# Editing a nanobody against a Por secretion system sorting domain protein

The target is a Por secretion system C-terminal sorting domain-containing protein from Bacillota.

Target sequence, possibly a single domain: MITAFSELNKEPAVEVTVNGMKMDITATPVAGTSIKTIEVLKDGASLKKVNYKSSYSYTANSAGVYTVKVTSSNKDVTTKEVTIE

Starting nanobody, with each chain numbered sequentially: QVQLQESGGGLVQAGGSLRLSCAASGTIFSIYNFGWYRQAPGKQREWVAGILDTGKTKYADFVKGRFTISRDNAKNTVFLQMNSLKPEDTAVYYCNRRSSGRGTYNDPWGKGTQVTVSS

Predicted starting complex, target first:
């Protein structure tokens, strides 16, 4: 299986590390692009959106399933679910 | 809990068309990306097409304009329109909340929907 096509390399890479209520988000853009936004959502509602940062730490105030949405300068989007317990 | 249900497969002659559906529940559909994948007997699962929450689409090279991925946020459904089908397109087709083959989600795969293209 070939898992890397040119189109597959356009989305930013996103890593999330959870320690307690804190999520540490690191976004790595594809070459020739930059990170436009990092957004944290719960239940479809935006809780925090930061611009022009490739990393961000968000501290949740409740347990649950959160969504991290990272948008790159070429408008590609990576979305990752994060569980806070 | 997210649940994805594939449907619309069947037996079709080469040159024919099928439209696959992927109904999603247990998630907020509009904020996620989706992709279609396929697995033929004895082969590894391979990416077919992806669609972002913005509507931007991506396709594997073997598609060559024959397939179109789309989404309907009001129906919580992703579609794959498959035209000019060939026997080599015979496979079980799956959807997943990944627009590409890079896996950052651990969603389980569904049962898929069988597409069989006869010569």
């Amino acid at each position: 299986m070939i898992t890397a096509f040119s189109e597959l390399n356009k989305e930013p890479a996103v890593e999330v590390t959870v320690n307690g209520m804190k999520m540490d988000i690191t976004a790595t853009p594809v070459a020739g692009t930059s990170i436009k936004t990092i957004e944290v959502l719960k239940d479809g509602a935006s809780l925090k959106k930061v611009n022009y940062k490739s990393s961000y730490s968000y501290t949740a105030n409740s347990a649950g399933v959160y969504t991290v949405k990272v948008t790159s300068s070429n408008k590609d989007v990576t979305t990752k679910e994060v569980t806070i317990e | 809990q997210v649940q994805l249900q594939e449907s619309g497969g069947g037996l079709v002659q080469a040159g024919g068309s099928l439209r696959l559906s992927c109904a999603a529940s247990g998630t907020i559909f509009s904020i996620y990306n989706f992709g279609w994948y396929r697995q033929a007997p004895g082969k590894q699962r391979e990416w077919v097409a992806g669609i972002l929450d913005t509507g931007k689409t991506k396709y594997a090279d073997f598609v060559k304009g024959r397939f179109t991925i789309s989404r309907d946020n009001a129906k919580n459904t992703v579609f794959l329109q498959m035209n000019s089908l060939k026997p080599e397109d015979t496979a079980v087709y799956y959807c997943n909340r990944r627009s590409s083959g890079r896996g950052t989600y651990n969603d389980p795969w569904g049962k898929g929907t069988q597409v069989t293209v006869s010569s």

None of these binders has been made or tested, so all structures and binding effects are predictions.

## The CDR3 and CDR1 loops

What is the predicted verdict on Arg97Tyr in the binder's CDR3: tighter, looser or the same binding?

Result: Looser. An aromatic ring replaces a positive charge, but neither version settles into a reliable position on the target, so no contacts explain the difference. The starting design remains the reference, the best design so far.

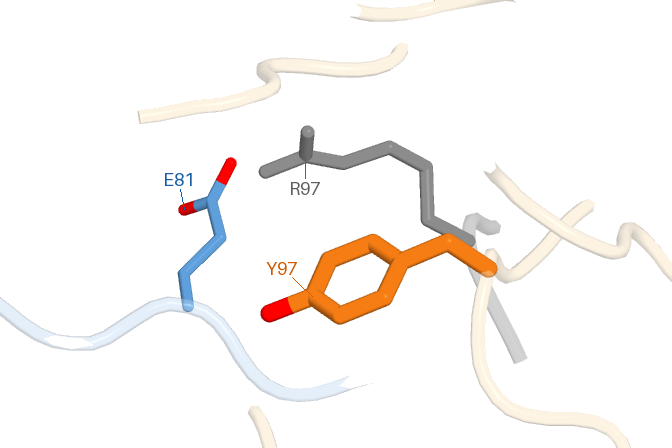
Arg97Tyr near the target's Glu81, with the old side chain gray, the new one orange and target residues blue. The close-ups each come from a single predicted structure, whose polar contacts are dashed; only those that persist from model to model count as bonds in the text.

Is Ile28Gln, in CDR1, expected to hold the target more firmly than the reference does?

Result: No, less firmly. The side chain goes from greasy to polar, and the placement is too uncertain with either to say why that hurts.

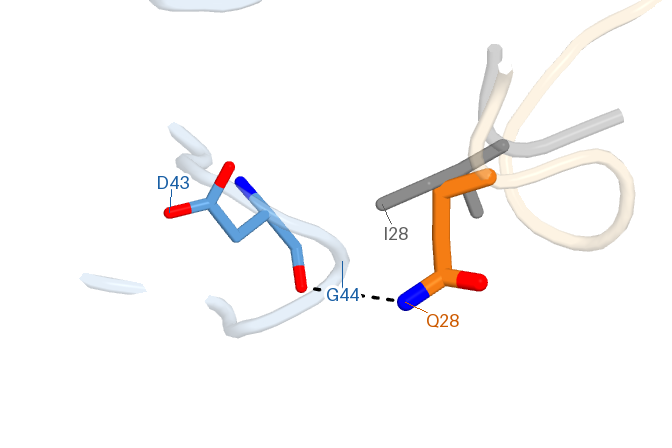
Ile28Gln with the target's Asp43 and Gly44.

Does Ser100Gly, in CDR3, disrupt the modelled association?

Result: No, it greatly promotes it. The binder now takes up a well-defined position, with Gly100 just grazing the target's Glu11, Val77 and Thr78. Such light contact suggests that the benefit comes from removing a side chain, or from letting the backbone bend more freely. This design becomes the reference.

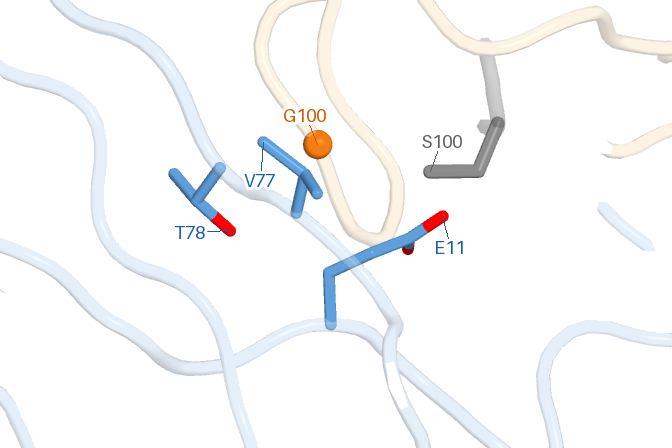
Ser100Gly near the target's Glu11, Val77 and Thr78, with the old binder laid onto the new pose.

True or false: with Arg102Trp in CDR3, predicted binding falls below the reference.

Result: True, it falls. Arg102 only brushes the target's Glu7. The tryptophan rests against the target's Ala13, and the binder's Ser99 gains a hydrogen bond to the backbone of target Thr79. These gains don't explain the decline, though losing a positive charge near an acidic residue may contribute.

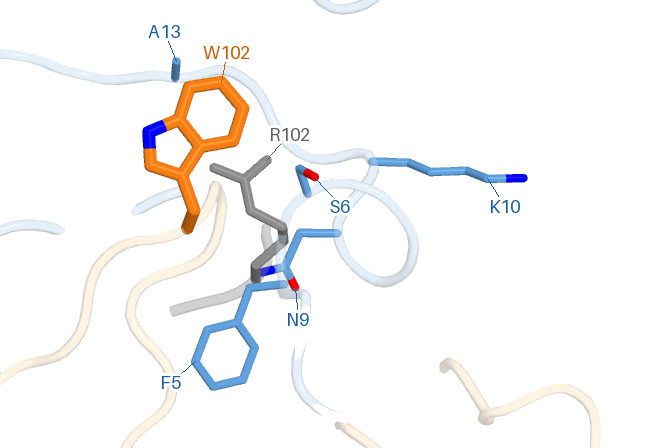
Arg102Trp with the target's Phe5, Ser6, Asn9, Lys10 and Ala13.

## CDR2 and its surroundings

Is Lys56Ser, in CDR2, predicted to be deleterious to binding?

Result: Yes, it is deleterious. Lys56 forms a salt bridge with the target's Asp76 and a hydrogen bond to the backbone of its Asn74. Serine, short and uncharged, keeps no lasting contact. The binder also shifts, and its Asn33 loses a hydrogen bond to the backbone of target Val77. Both reach and charge seem useful here.

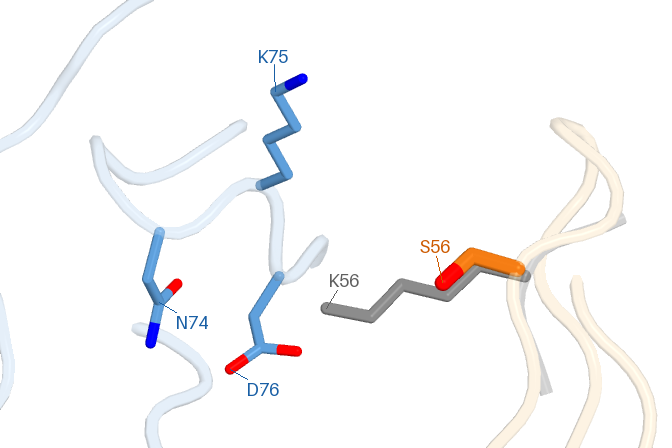
Lys56Ser beside the target's Asn74, Lys75 and Asp76.

Statement: Lys58Gln, in CDR2, would impair predicted recognition of the target. True?

Result: True, and severely. Lys58 pairs with two target carboxylates, Glu11 and Asp76. Glutamine can donate hydrogen bonds but cannot form salt bridges, which probably explains why the binder no longer docks reliably.

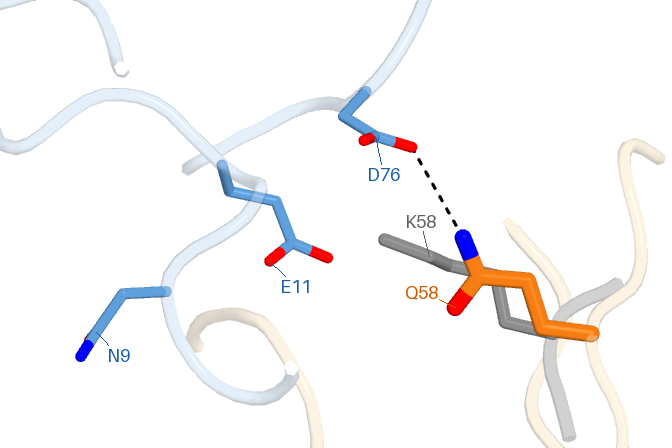
Lys58Gln with the target's Asn9, Glu11 and Asp76.

Does Asn33Thr/Leu52Ile/Asp53Glu/Tyr59Val, across CDR1 and CDR2, make modelled binding tighter, looser or the same?

Result: Much looser. In the reference, Asn33 hydrogen bonds to the backbone of target Val77, Leu52 lies against target Asp76, and Asp53 pairs with target Lys69. Tyr59 has no stable contact. The first three swaps look mild, but they alter branching or reach. The variant has no clear binding position, and no single edit can be blamed.

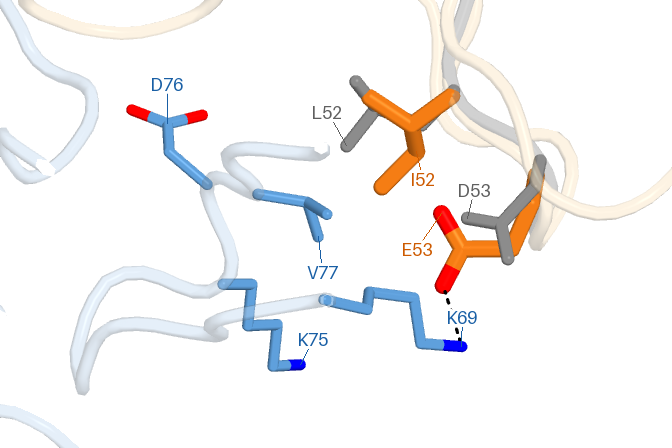
Leu52Ile and Asp53Glu with the target's Lys69, Lys75, Asp76 and Val77.

## Side chains flanking the target's strands

Would Arg98Trp, in CDR3, give a firmer predicted grip than the reference?

Result: No, a far weaker one. Arg98 makes a salt bridge with the target's Glu11, and with tryptophan the placement becomes uncertain. Together with Lys58Gln, this suggests that the acidic patch favors positive partners, although the ring's bulk could also be at fault.

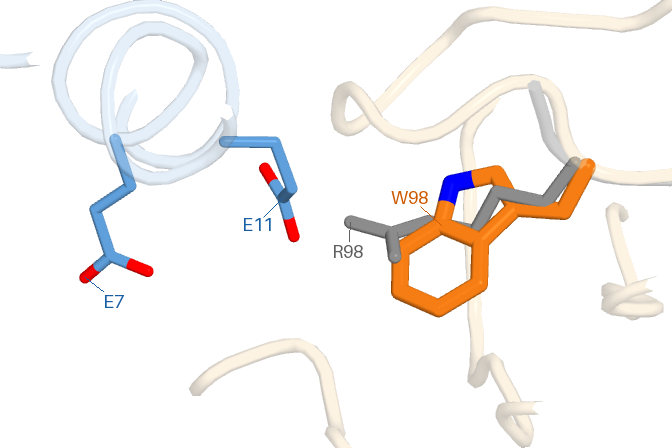
Arg98Trp near the target's Glu7 and Glu11.

Is Ile31Tyr, in CDR1, expected to disrupt association?

Result: Yes, badly. Ile31 sits against Gly44 in a target loop, and the tyrosine variant finds no dependable pose. A compact aliphatic group can lie close to a glycine's backbone, where a long, rigid ring may not fit.

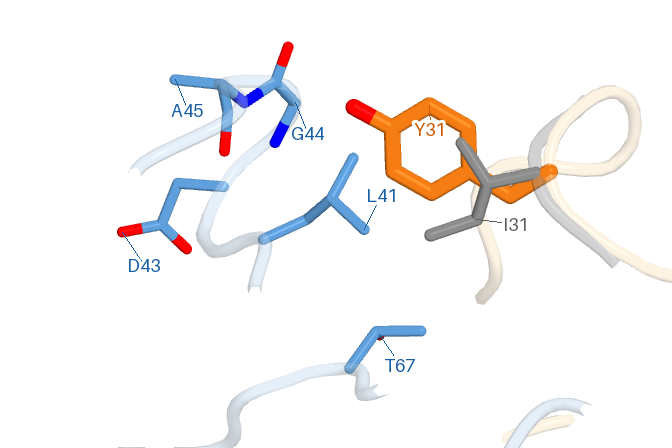
Ile31Tyr with the target's Leu41, Asp43, Gly44, Ala45 and Thr67.

True or false: with Ile31Phe/Tyr32Trp/Asn33Glu/Lys56Val, in CDR1 and CDR2, the binder is predicted to bind less well.

Result: True, far less well, and without a settled pose. Tyr32 normally lies against the target's Thr67 and Glu81 and hydrogen bonds to both, but tryptophan lacks its hydroxyl. The set also puts a ring at position 31, adds negative charge at 33 and removes the Lys56 salt bridge. Any of these could be responsible.

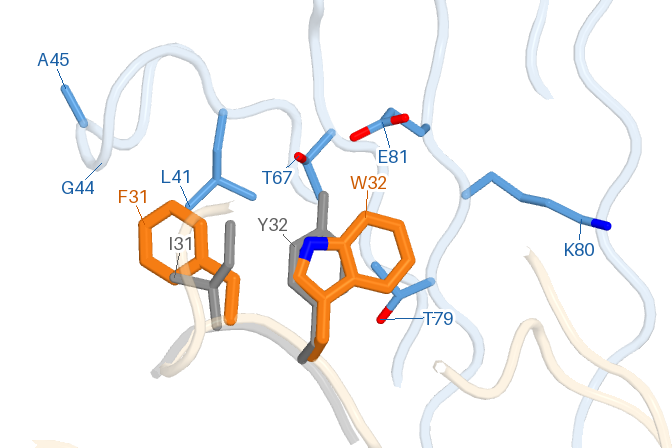
Tyr32Trp and Ile31Phe with the target's Leu41, Gly44, Thr67, Thr79 and Glu81.

## The middle of CDR3

Is Gly100Lys deleterious to modelled binding?

Result: Yes, strongly. Gly100 skims the target's Glu11, Val77 and Thr78, so a lysine might seem well placed to pair with the glutamate. Instead the binder loses its defined position, perhaps because there is too little room for a side chain.

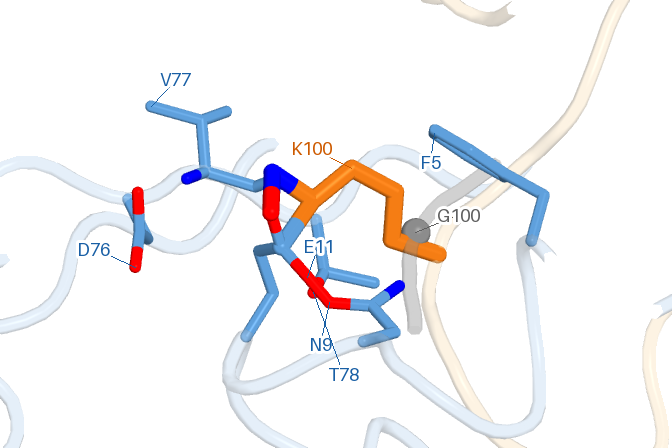
Gly100Lys with the target's Phe5, Asn9, Glu11, Asp76, Val77 and Thr78.

Statement: Gly100Thr would impair recognition in the prediction. True?

Result: True, by a wide margin. Threonine makes more contact than glycine, pressing against the target's Phe5 and Glu11 and hydrogen bonding to the latter. The binder shifts, and its Tyr32, Ser99 and Arg102 gain contacts with target Thr79, Glu11 and Ala13, respectively.

However, the binder's Arg98 loses its salt bridge to target Glu11, and its Ser99 loses a backbone-to-backbone hydrogen bond with target Thr79. Even a small side chain appears to push the loop out of its preferred register.

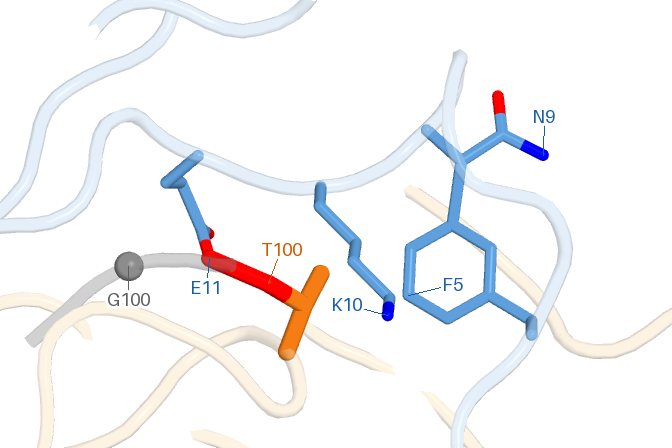
Gly100Thr with the target's Phe5, Asn9, Lys10 and Glu11, the old binder laid onto the new pose.

What is the computed verdict on Gly101Ile: tighter, looser or unchanged?

Result: Far looser. Gly101 hydrogen bonds to the target's Glu11 through its own backbone. With isoleucine, no convincing pose emerges. A branched side chain restricts the backbone and may prevent the turn that presents this bond.

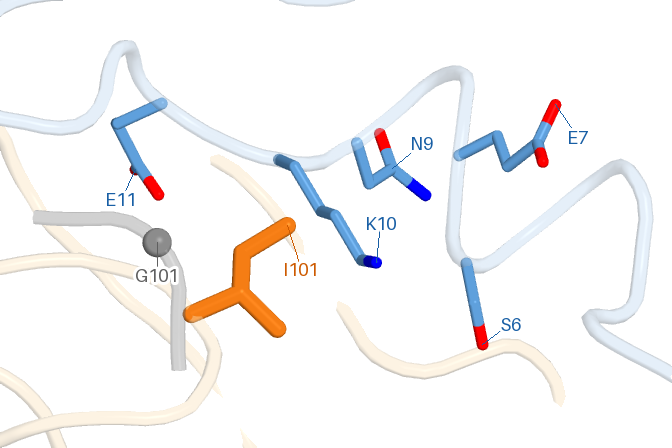
Gly101Ile with the target's Ser6, Glu7, Asn9, Lys10 and Glu11.

Is Asp53Glu/Lys56Asp/Ser99Gly/Gly100Ser, in CDR2 and CDR3, expected to hold the target more firmly?

Result: No, much less firmly, and its placement is unresolved. The edits lengthen the partner of target Lys69, put a negative charge facing target Asp76 and loosen the backbone that bonds to target Thr79. They also restore Ser100. Undoing the earlier gain is a likely contributor, as is charge repulsion, but the effects cannot be separated.

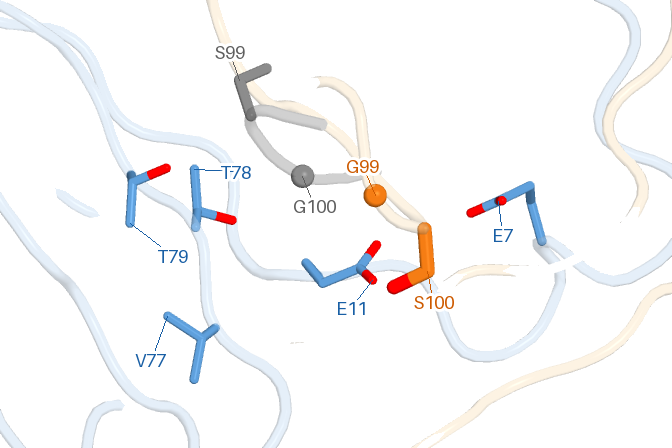
Gly100Ser and Ser99Gly near the target's Glu7, Glu11 and Val77 to Thr79, with the variant laid onto the earlier design's pose.

## Across the three binding loops

Does Ile31Pro/Asn33Tyr/Arg102Lys/Thr104Ala, in CDR1 and CDR3, disrupt the predicted association?

Result: Yes, severely, leaving no trustworthy pose. Proline constrains the backbone beside target Gly44, and a bulky ring replaces the amide that bonds to target Val77. Lysine preserves the charge at 102, while alanine trims a threonine that rests on target Ile2. The CDR1 edits look the more drastic, but this candidate doesn't isolate them.

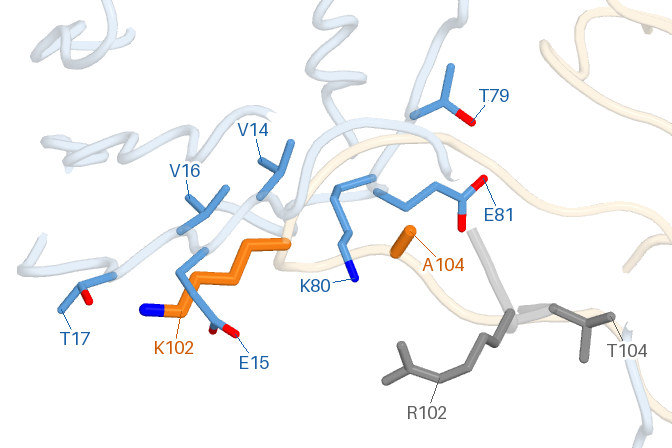
Arg102Lys and Thr104Ala with the target's Val14 to Thr17 and Thr79 to Glu81, the variant laid onto the earlier design's pose.

True or false: with Tyr32Asp in CDR1, modelled binding no longer matches the reference.

Result: True, it is far weaker, and the binder has no reliable position. Tyr32 offers the target's Thr67 and Glu81 both a flat surface and hydrogen bonds. Aspartate is probably too short to do either job, and it may repel the glutamate.

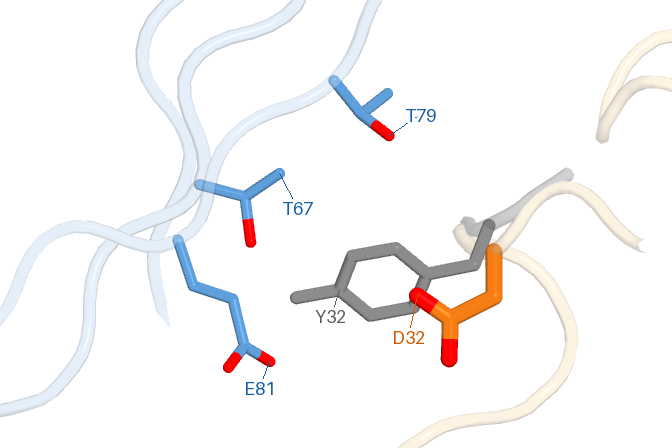
Tyr32Asp with the target's Thr67, Thr79 and Glu81, the variant laid onto the earlier design's pose.

Is Leu52Tyr, in CDR2, predicted to be deleterious?

Result: No, it is advantageous. Leucine touches only the target's Asp76, whereas tyrosine spreads across Glu11, Asp76 and Val77 and hydrogen bonds to Glu11. A ring with a polar tip seems to suit this partly greasy, partly acidic surface.

Elsewhere, the binder's Tyr32 gains packing against target Thr79, and its Ser99 gains a hydrogen bond to that residue's backbone. The binder's Asn33 and Tyr105 lose their hydrogen bonds to target Val77 and Thr79, respectively. This candidate becomes the reference.

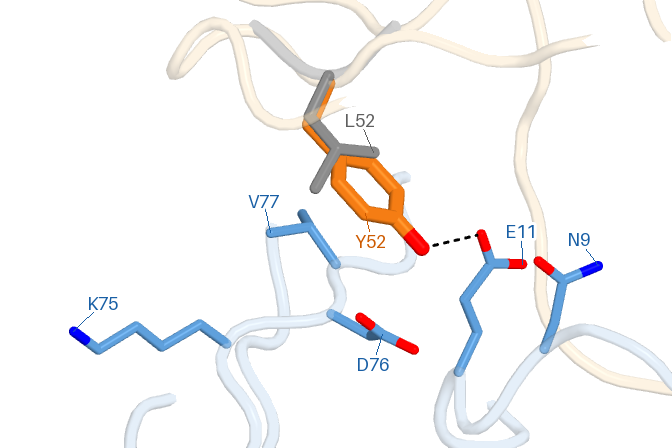
Leu52Tyr with the target's Asn9, Glu11, Lys75, Asp76 and Val77.

Statement: Gly101Asp, in CDR3, would impair computed recognition. True?

Result: True, it would. Glycine's backbone bond to the target's Glu11 gives way to a salt bridge with Lys80, a hydrogen bond to the Val14 backbone and packing against Ala13 and Thr78. As the binder shifts, its Asn33 and Tyr105 regain bonds to the target backbone, and its Tyr37 meets target Phe5.

The added contacts don't account for the outcome. As with isoleucine, a side chain here may compromise a loop shape that glycine allows.

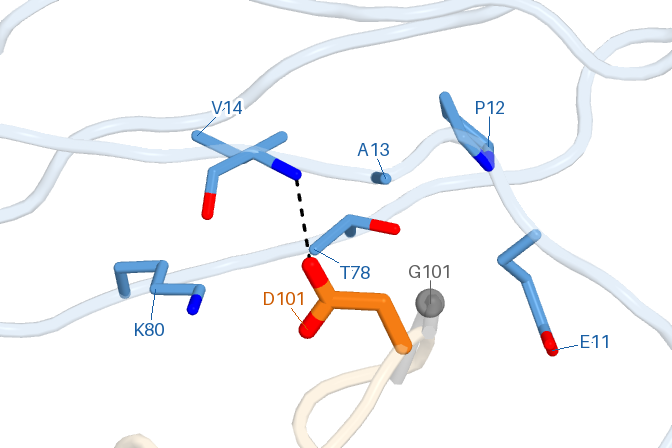
Gly101Asp with the target's Glu11 to Val14, Thr78 and Lys80.

Does Ile28Thr/Phe34Trp/Asp53Ser/Asn106Asp, spanning all three loops, make predicted binding tighter, looser or the same?

Result: Tighter. Ile28 lies against the target's Asp43 and Gly44, while threonine keeps only Gly44. Ser53 gives up the salt bridge to target Lys69 and only grazes Lys69 and Val77. Positions 34 and 106 make no persistent target contact before or after.

The binder shifts so that its Asn33 packs against target Val77 and bonds to its backbone, while its Thr54 bonds to the backbone of target Lys75. Its Ile31 leaves target Gly44, and its Ser99 gives up the recently gained bond to target Thr79. The gain may come from better seating along the strand, though no single edit can claim it. All four are kept.

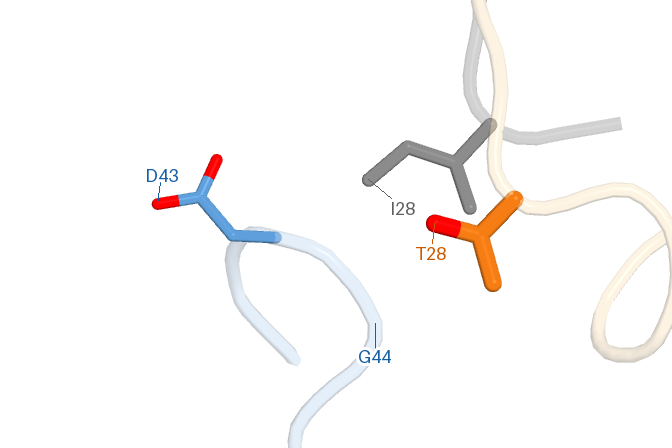
Ile28Thr beside the target's Asp43 and Gly44.

## The whole interface

The best design overall carries Ile28Thr/Phe34Trp/Leu52Tyr/Asp53Ser/Ser100Gly/Asn106Asp. It has a confidently modelled interface and is predicted to bind far better than the starting nanobody.

Final sequence: QVQLQESGGGLVQAGGSLRLSCAASGTTFSIYNWGWYRQAPGKQREWVAGIYSTGKTKYADFVKGRFTISRDNAKNTVFLQMNSLKPEDTAVYYCNRRSGGRGTYDDPWGKGTQVTVSS

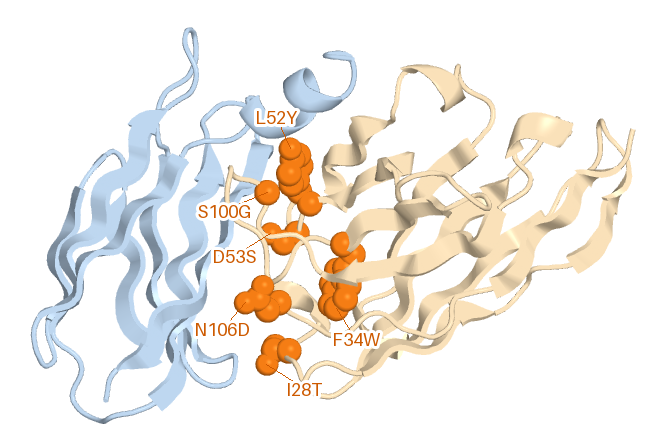
The final complex, with the target pale blue, the binder pale orange and side chains that differ from the start as orange spheres.

## What this target wants from a binder

The predictions favor a binder that follows the target's strand from Lys75 to Glu81. The binder's Thr54, Asn33, Ser99 and Tyr105 all hydrogen bond to that backbone. Tyrosines suit the surrounding surface: binder Tyr32 bonds to target Thr67 and Glu81, and binder Tyr52 to target Glu11, each supplying packing as well. A compact hydrophobic residue is favored at binder position 31, where isoleucine ends up against target Leu41 and Thr67.

The target's acidic residues favor long, positive partners. In the final model, binder Lys56 and Lys58 pair with target Asp76, and binder Arg97 with target Glu81. Arg102 bonds to target Asn9. Arg98 also looks worth keeping, although its earlier salt bridge is not among the final contacts. The bridge from binder position 53 to target Lys69 appears dispensable, at least alongside the accompanying edits.

At binder positions 100 and 101, the predictions favor glycine over every alternative tried. They argue against adding side chains there, removing the CDR2 lysines' charge, putting a ring at 31 or an acid at 32. Extra contacts alone are a poor guide, since several candidates gain them and are still predicted to bind less well.